Sequence changes in a minibinder against ATPase P

The target is ATPase P from Bacillota, possibly a single domain of it.

Target sequence: MDKVLVYDIPGRGTLEIRHLVLDLNGTIAFQGKIRESTRRLINELSRRVKVYVLTADTRGKAHHLCSSLEAEVCLIEKGREKEGKAEFIREKGSGETIALGNGDNDQLMLEASLLGIVVLGEEGCSVPSLLKADMVVKDVDTALGILLDPDTLKATLRG

Starting binder sequence: GDEDDEDEERKEAFEKAYREIQKILEEENGDDDLVVLEFESKKNGKDGSRLIFVFPRKDLEQFMEILKELMEEMEEEFEEERRRRRRR

All structures and binding effects described here come from computation, and none has been measured.

The first mutant is L70->M, and its predicted affinity is higher than that of the starting binder. In the binder's second helix, leucine touches only target L130, whereas methionine also reaches G124, C125 and V127. A longer, unbranched side chain probably fits better where this target loop runs into a helix. The mutant becomes the parent sequence, the design on which further changes are made and against which they are compared.

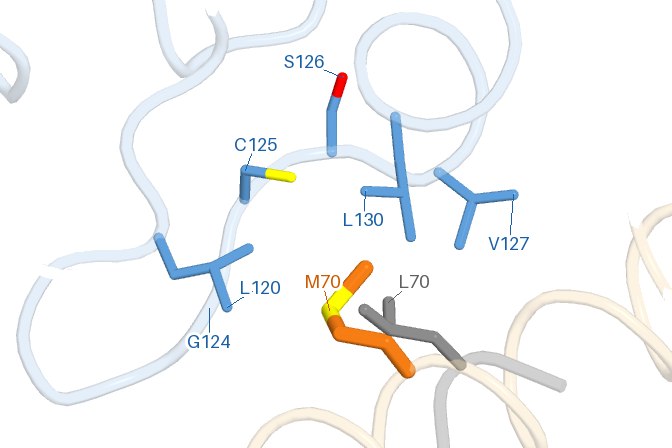
L70->M near target G124, C125, V127 and L130, with the old side chain in gray, the new one in orange and target residues in blue. Dashes in these pictures mark polar contacts in a single prediction; only those that persist from model to model count as bonds in the text.

I52->T/I66->L is expected to reduce affinity greatly, so the parent sequence stays. Binder I52, on the second strand, makes backbone hydrogen bonds to target D134 and V136 and rests against M135 and L157. Binder I66, on the second helix, meets target L120 and E122. The mutant has no reliable bound structure. Putting threonine's hydroxyl beside nonpolar side chains may be costly, but either change could be responsible.

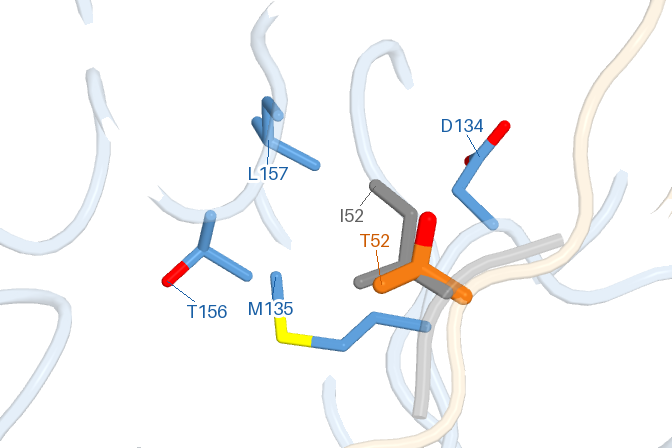
I52->T beside target D134, M135, T156 and L157.

With D7->M, predicted affinity is lower, and the change is dropped. The aspartate, in the binder's first helix, has no consistent partner, and methionine only grazes target L131. Elsewhere, binder F55 gains contact with target L120, V136 and V137, while binder I66 and M70 lose target L120 and G124, respectively. This mixed exchange does not clearly explain the loss.

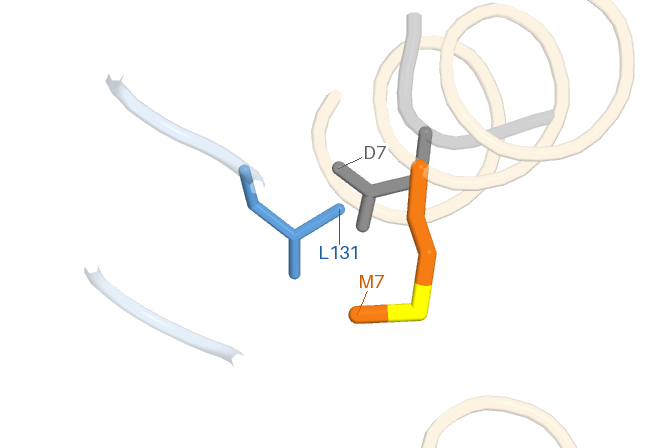
D7->M and target L131.

D59->N/Q62->E gives a much lower predicted affinity and is discarded. Binder D59, in a loop, and Q62, in the second helix, both lie against target K138, and Q62 hydrogen bonds to it. The changes in effect move a negative charge from one position to the other. Glutamate beside lysine looks reasonable on paper, but the complex is too uncertain to show what happens to it.

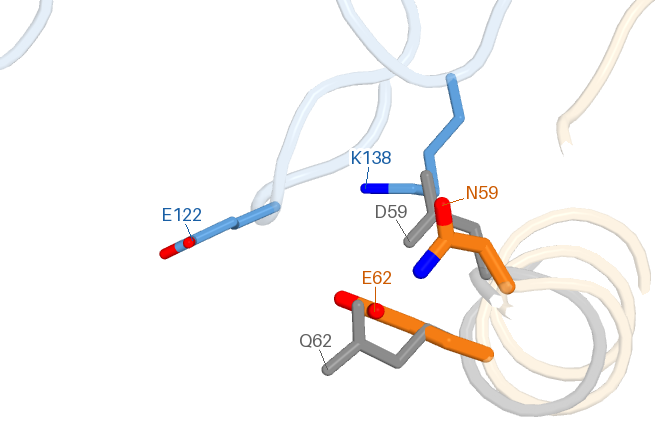
D59->N/Q62->E with target E122 and K138.

For K43->Y/I52->L/M74->I, predicted affinity falls steeply, and the parent sequence is retained. The binder's loop residue K43 forms a salt bridge with target D134 and a hydrogen bond to the backbone of K132. Binder M74, on the second helix, covers target V127, L130 and L131. No dependable pose emerges, and each change is suspect: tyrosine removes the charge, leucine alters the shape facing target M135, and isoleucine has less reach than methionine.

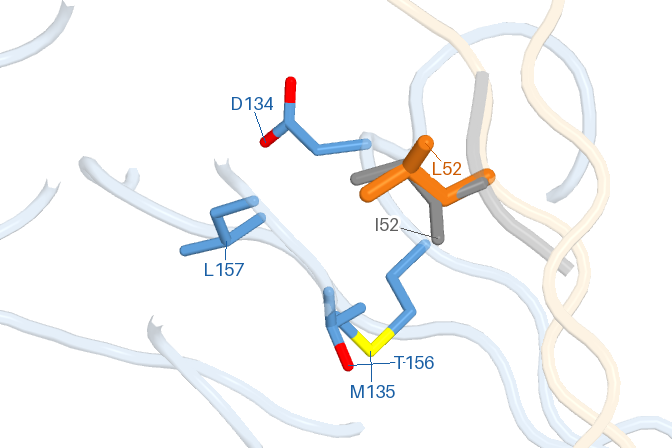
I52->L next to target D134, M135, T156 and L157.

L51->H/I52->T is predicted to reduce affinity sharply and is not kept. Binder L51 only brushes target A133, D134 and V136, while its neighbor I52 pairs with the target strand. Making both more polar may weaken the nonpolar cover around those backbone hydrogen bonds, though the mutant cannot be placed well enough to check.

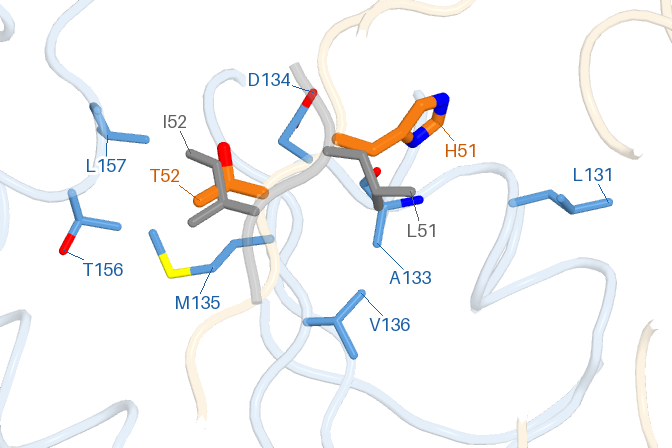
L51->H/I52->T among target A133, D134, M135, V136 and L157.

The mutant K43->I/L51->G has far lower predicted affinity and is set aside. Its binding mode is unresolved, but isoleucine cannot replace the lysine's salt bridge to target D134. Glycine may also loosen the binder's second strand, since it favors a flexible backbone. A residue with little target contact can still matter to the fold.

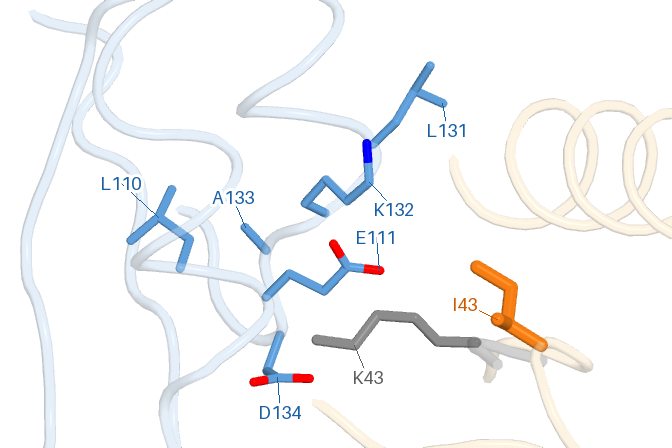
K43->I, overlaid on the pose of the parent sequence, near target E111, K132 and D134.

G48->W/V54->Y lowers predicted affinity by a wide margin, and neither change is kept. Binder G48 is a loop residue with no regular target contact. Binder V54, on the second strand, fits against target M135 and I146 and bonds to V136 through the backbone. Tyrosine may be too large there, or tryptophan may strain the loop. There is no trustworthy pose to distinguish the two.

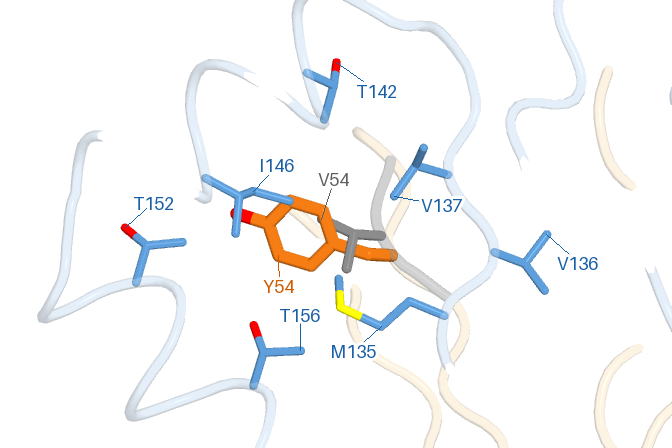
V54->Y facing target M135, V136, V137, T142 and I146.

With V36->I/I52->P/F53->L, expected affinity is much lower, leaving the parent sequence in place. Binder V36, on the first strand, touches target T156, and binder F53 lies on target V136. The new contacts cannot be assigned. Proline is the likeliest culprit, because it lacks the backbone NH used in strand pairing, but it is not tested alone.

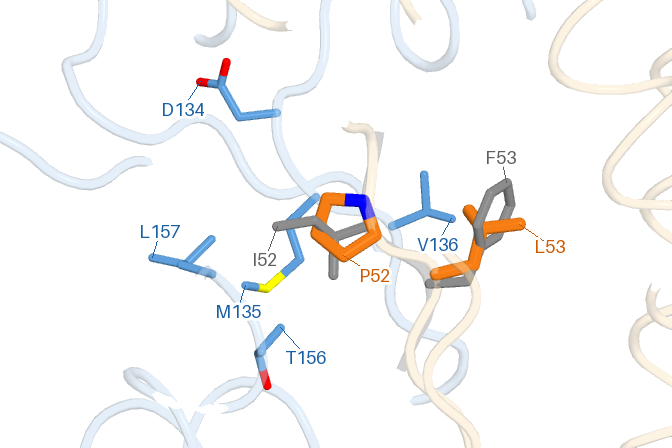
I52->P/F53->L alongside target D134, M135 and V136.

E73->R/E77->Y is expected to enhance affinity, and both changes enter the parent sequence. The original glutamates, on the binder's second helix, both lean on target V127, a nonpolar partner with little to offer a carboxylate. R73 instead hydrogen bonds to the backbone of target E123, while Y77 spreads over target V127, P128 and L131. A long hydrogen bond donor by the loop and a ring on the hydrophobic patch both seem better matched, although their contributions cannot be separated.

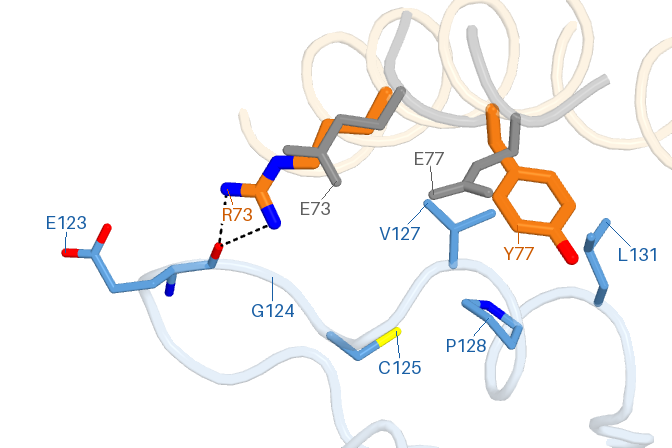
E73->R/E77->Y with target E123, V127, P128 and L131.

S49->A/I66->L raises predicted affinity and becomes the parent sequence. Binder loop position 49 has no lasting target contact as either residue. At position 66, leucine keeps target L120 and K138 and trades E122 for E123. Binder L34, V54 and F63 also pick up target I146, T142 and V137, respectively, suggesting that the interface settles a little differently. Either change could be helping, but L66 is tolerated here, which casts more suspicion on threonine in the earlier I52->T/I66->L mutant.

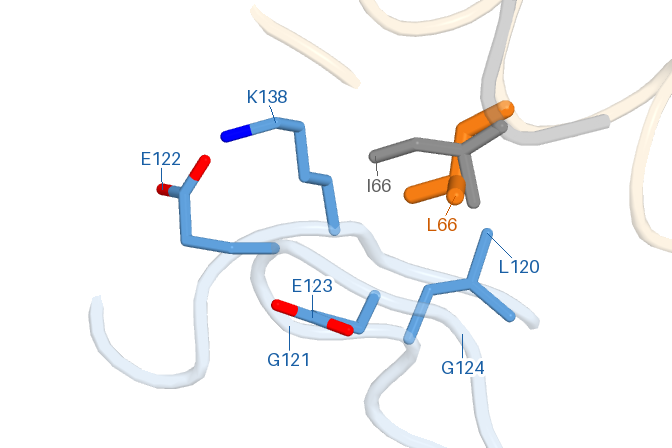
I66->L near target L120, E122, E123 and K138.

For I52->T/F55->H/F63->W, predicted affinity is lower, so the changes are left behind. Binder T52 preserves the strand pairing and the contact with target M135, and adds a hydrogen bond to target R12. Farther along that strand, binder F55 only skims target T142, whereas H55 meets K138. On the binder's second helix, W63 keeps target K138 but loses the phenylalanine's contacts with L120 and V137.

Elsewhere, binder I24 and E27 engage target R158, the latter by a salt bridge. Binder L34 shifts from target I146 to T152, and binder V54 loses target T142. The added polar interactions apparently do not make up for the lost nonpolar packing.

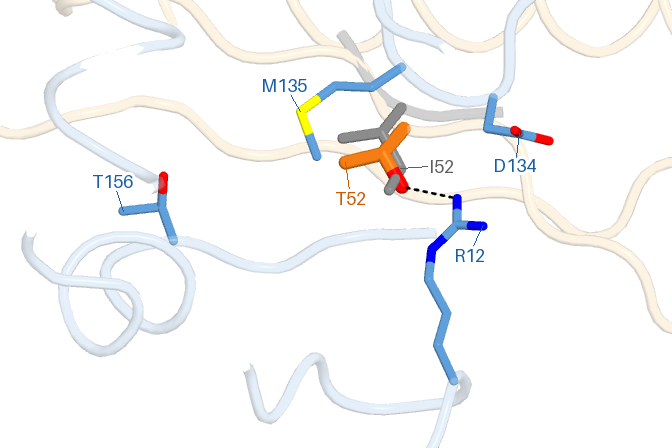
I52->T with target R12, D134, M135 and T156.

E38->S/K46->V/L60->A has higher predicted affinity, and all three changes are carried forward. On the binder's first strand, E38 rests against target G159, while S38 forms a backbone hydrogen bond with target R158. Glutamate makes that same bond in the starting design, so serine at most makes it easier to form. Binder positions 46, in a loop, and 60, in the second helix, have no persistent target contact before or after. The contacts leave the source of the gain uncertain.

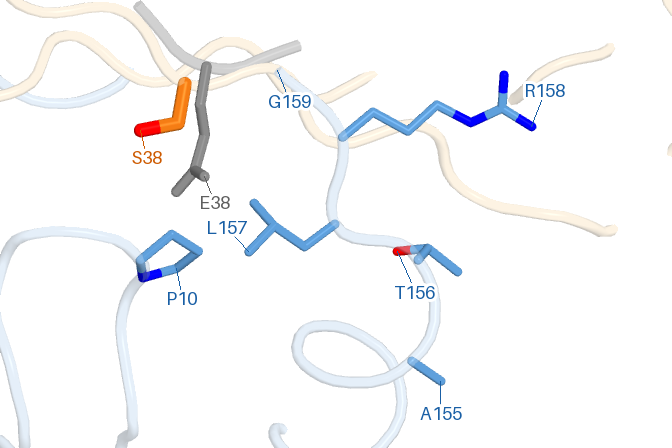
E38->S beside target P10, L157, R158 and G159.

S38->W/I52->S is expected to reduce affinity and is not adopted. Binder W38 lies against target R158 and G159 but loses the backbone bond to R158. Binder S52 keeps its strand pairing and hydrogen bonds to the backbone of target T156, which binder V54 now also touches. However, serine gives up the packing against target M135. That loss or the missing bond at position 38 could account for the result.

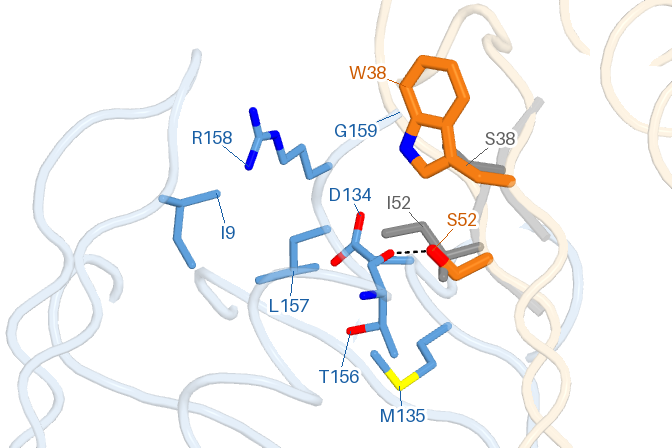
S38->W/I52->S near target M135, T156, R158 and G159.

With V54->E/Q62->R/R73->Y, predicted affinity drops far below that of the parent sequence, which is retained. Binder V54 sits among target M135, V137 and I146, where burying a carboxylate should be costly. In addition, arginine at binder position 62 would put a positive charge beside target K138, and tyrosine at 73 may forfeit the bond to the backbone of target E123. These remain inferences, as the mutant yields no convincing complex.

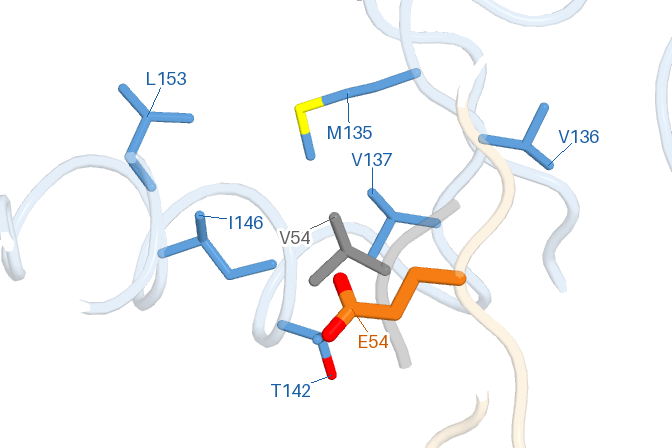
V54->E among target M135, V137, T142, I146 and L153.

L37->V/F53->S brings a large fall in predicted affinity and is rejected. On the binder's first strand, L37 has only a glancing contact with target R158, and valine has no stable one. Binder F53 sits against target V136, which serine hardly reaches. Losing the ring beside the paired strands is the more plausible cause, though shrinking both residues may also weaken the binder's own core.

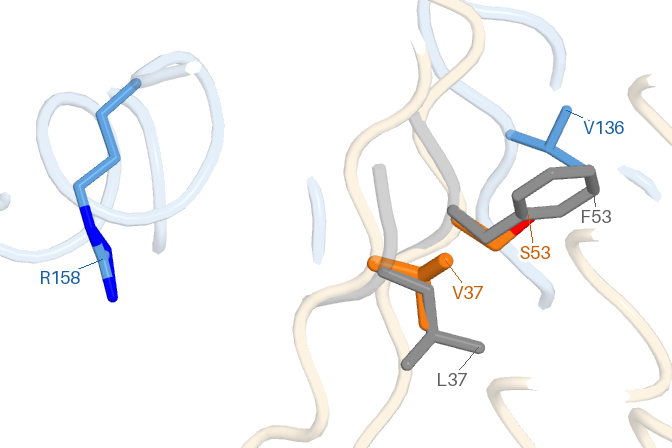
L37->V/F53->S with target V136 and R158.

The best design overall carries E38->S/K46->V/S49->A/L60->A/I66->L/L70->M/E73->R/E77->Y. Its predicted affinity is much higher than that of the starting binder, and its interface is modelled with confidence.

Final binder sequence: GDEDDEDEERKEAFEKAYREIQKILEEENGDDDLVVLSFESKKNGVDGARLIFVFPRKDAEQFMELLKEMMERMEEYFEEERRRRRRR

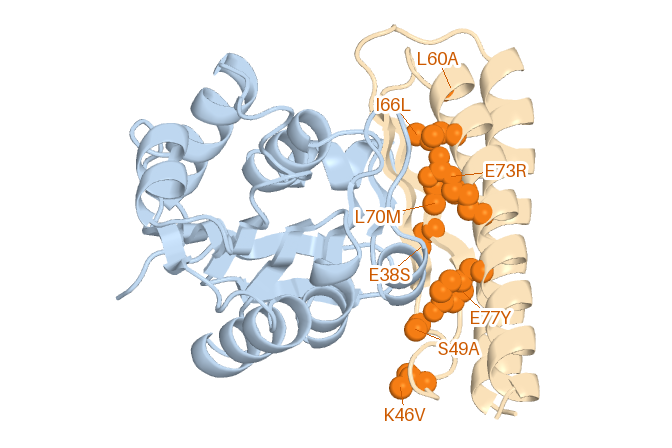
The whole final complex, with the target in pale blue, the binder in pale orange and side chains that differ from the start as orange spheres.

Against this target, the predictions favor a binder strand that pairs with the backbone of target D134, V136 and K138 and carries nonpolar side chains. Binder I52 meets target M135, binder F53 covers target V136, and the compact binder V54 fits among target M135, V137 and I146. Every mutant that alters one of these three has lower predicted affinity, although each includes more than one change. On the binder's first strand, V36 and a small residue at 38 suit backbone bonding around target R158, which also forms a salt bridge with binder E27.

The predictions also favor broad nonpolar coverage by the binder's second helix, with F63 and L66 on target L120, and M70, M74 and Y77 across the patch formed by target V127, P128, L130 and L131. Flexible methionine at 70 is the only gain isolated by a single change. The favored polar contacts are binder K43 with target D134 and binder R73 with the backbone of target E123, with neutral binder Q62 retained beside target K138.

The modelled results argue against proline or glycine in the pairing strand, polar replacements at binder positions 52 and 53, bulk or charge at 54, and removing the charge at 43. They also discourage giving up hydrophobic packing in exchange for an extra hydrogen bond.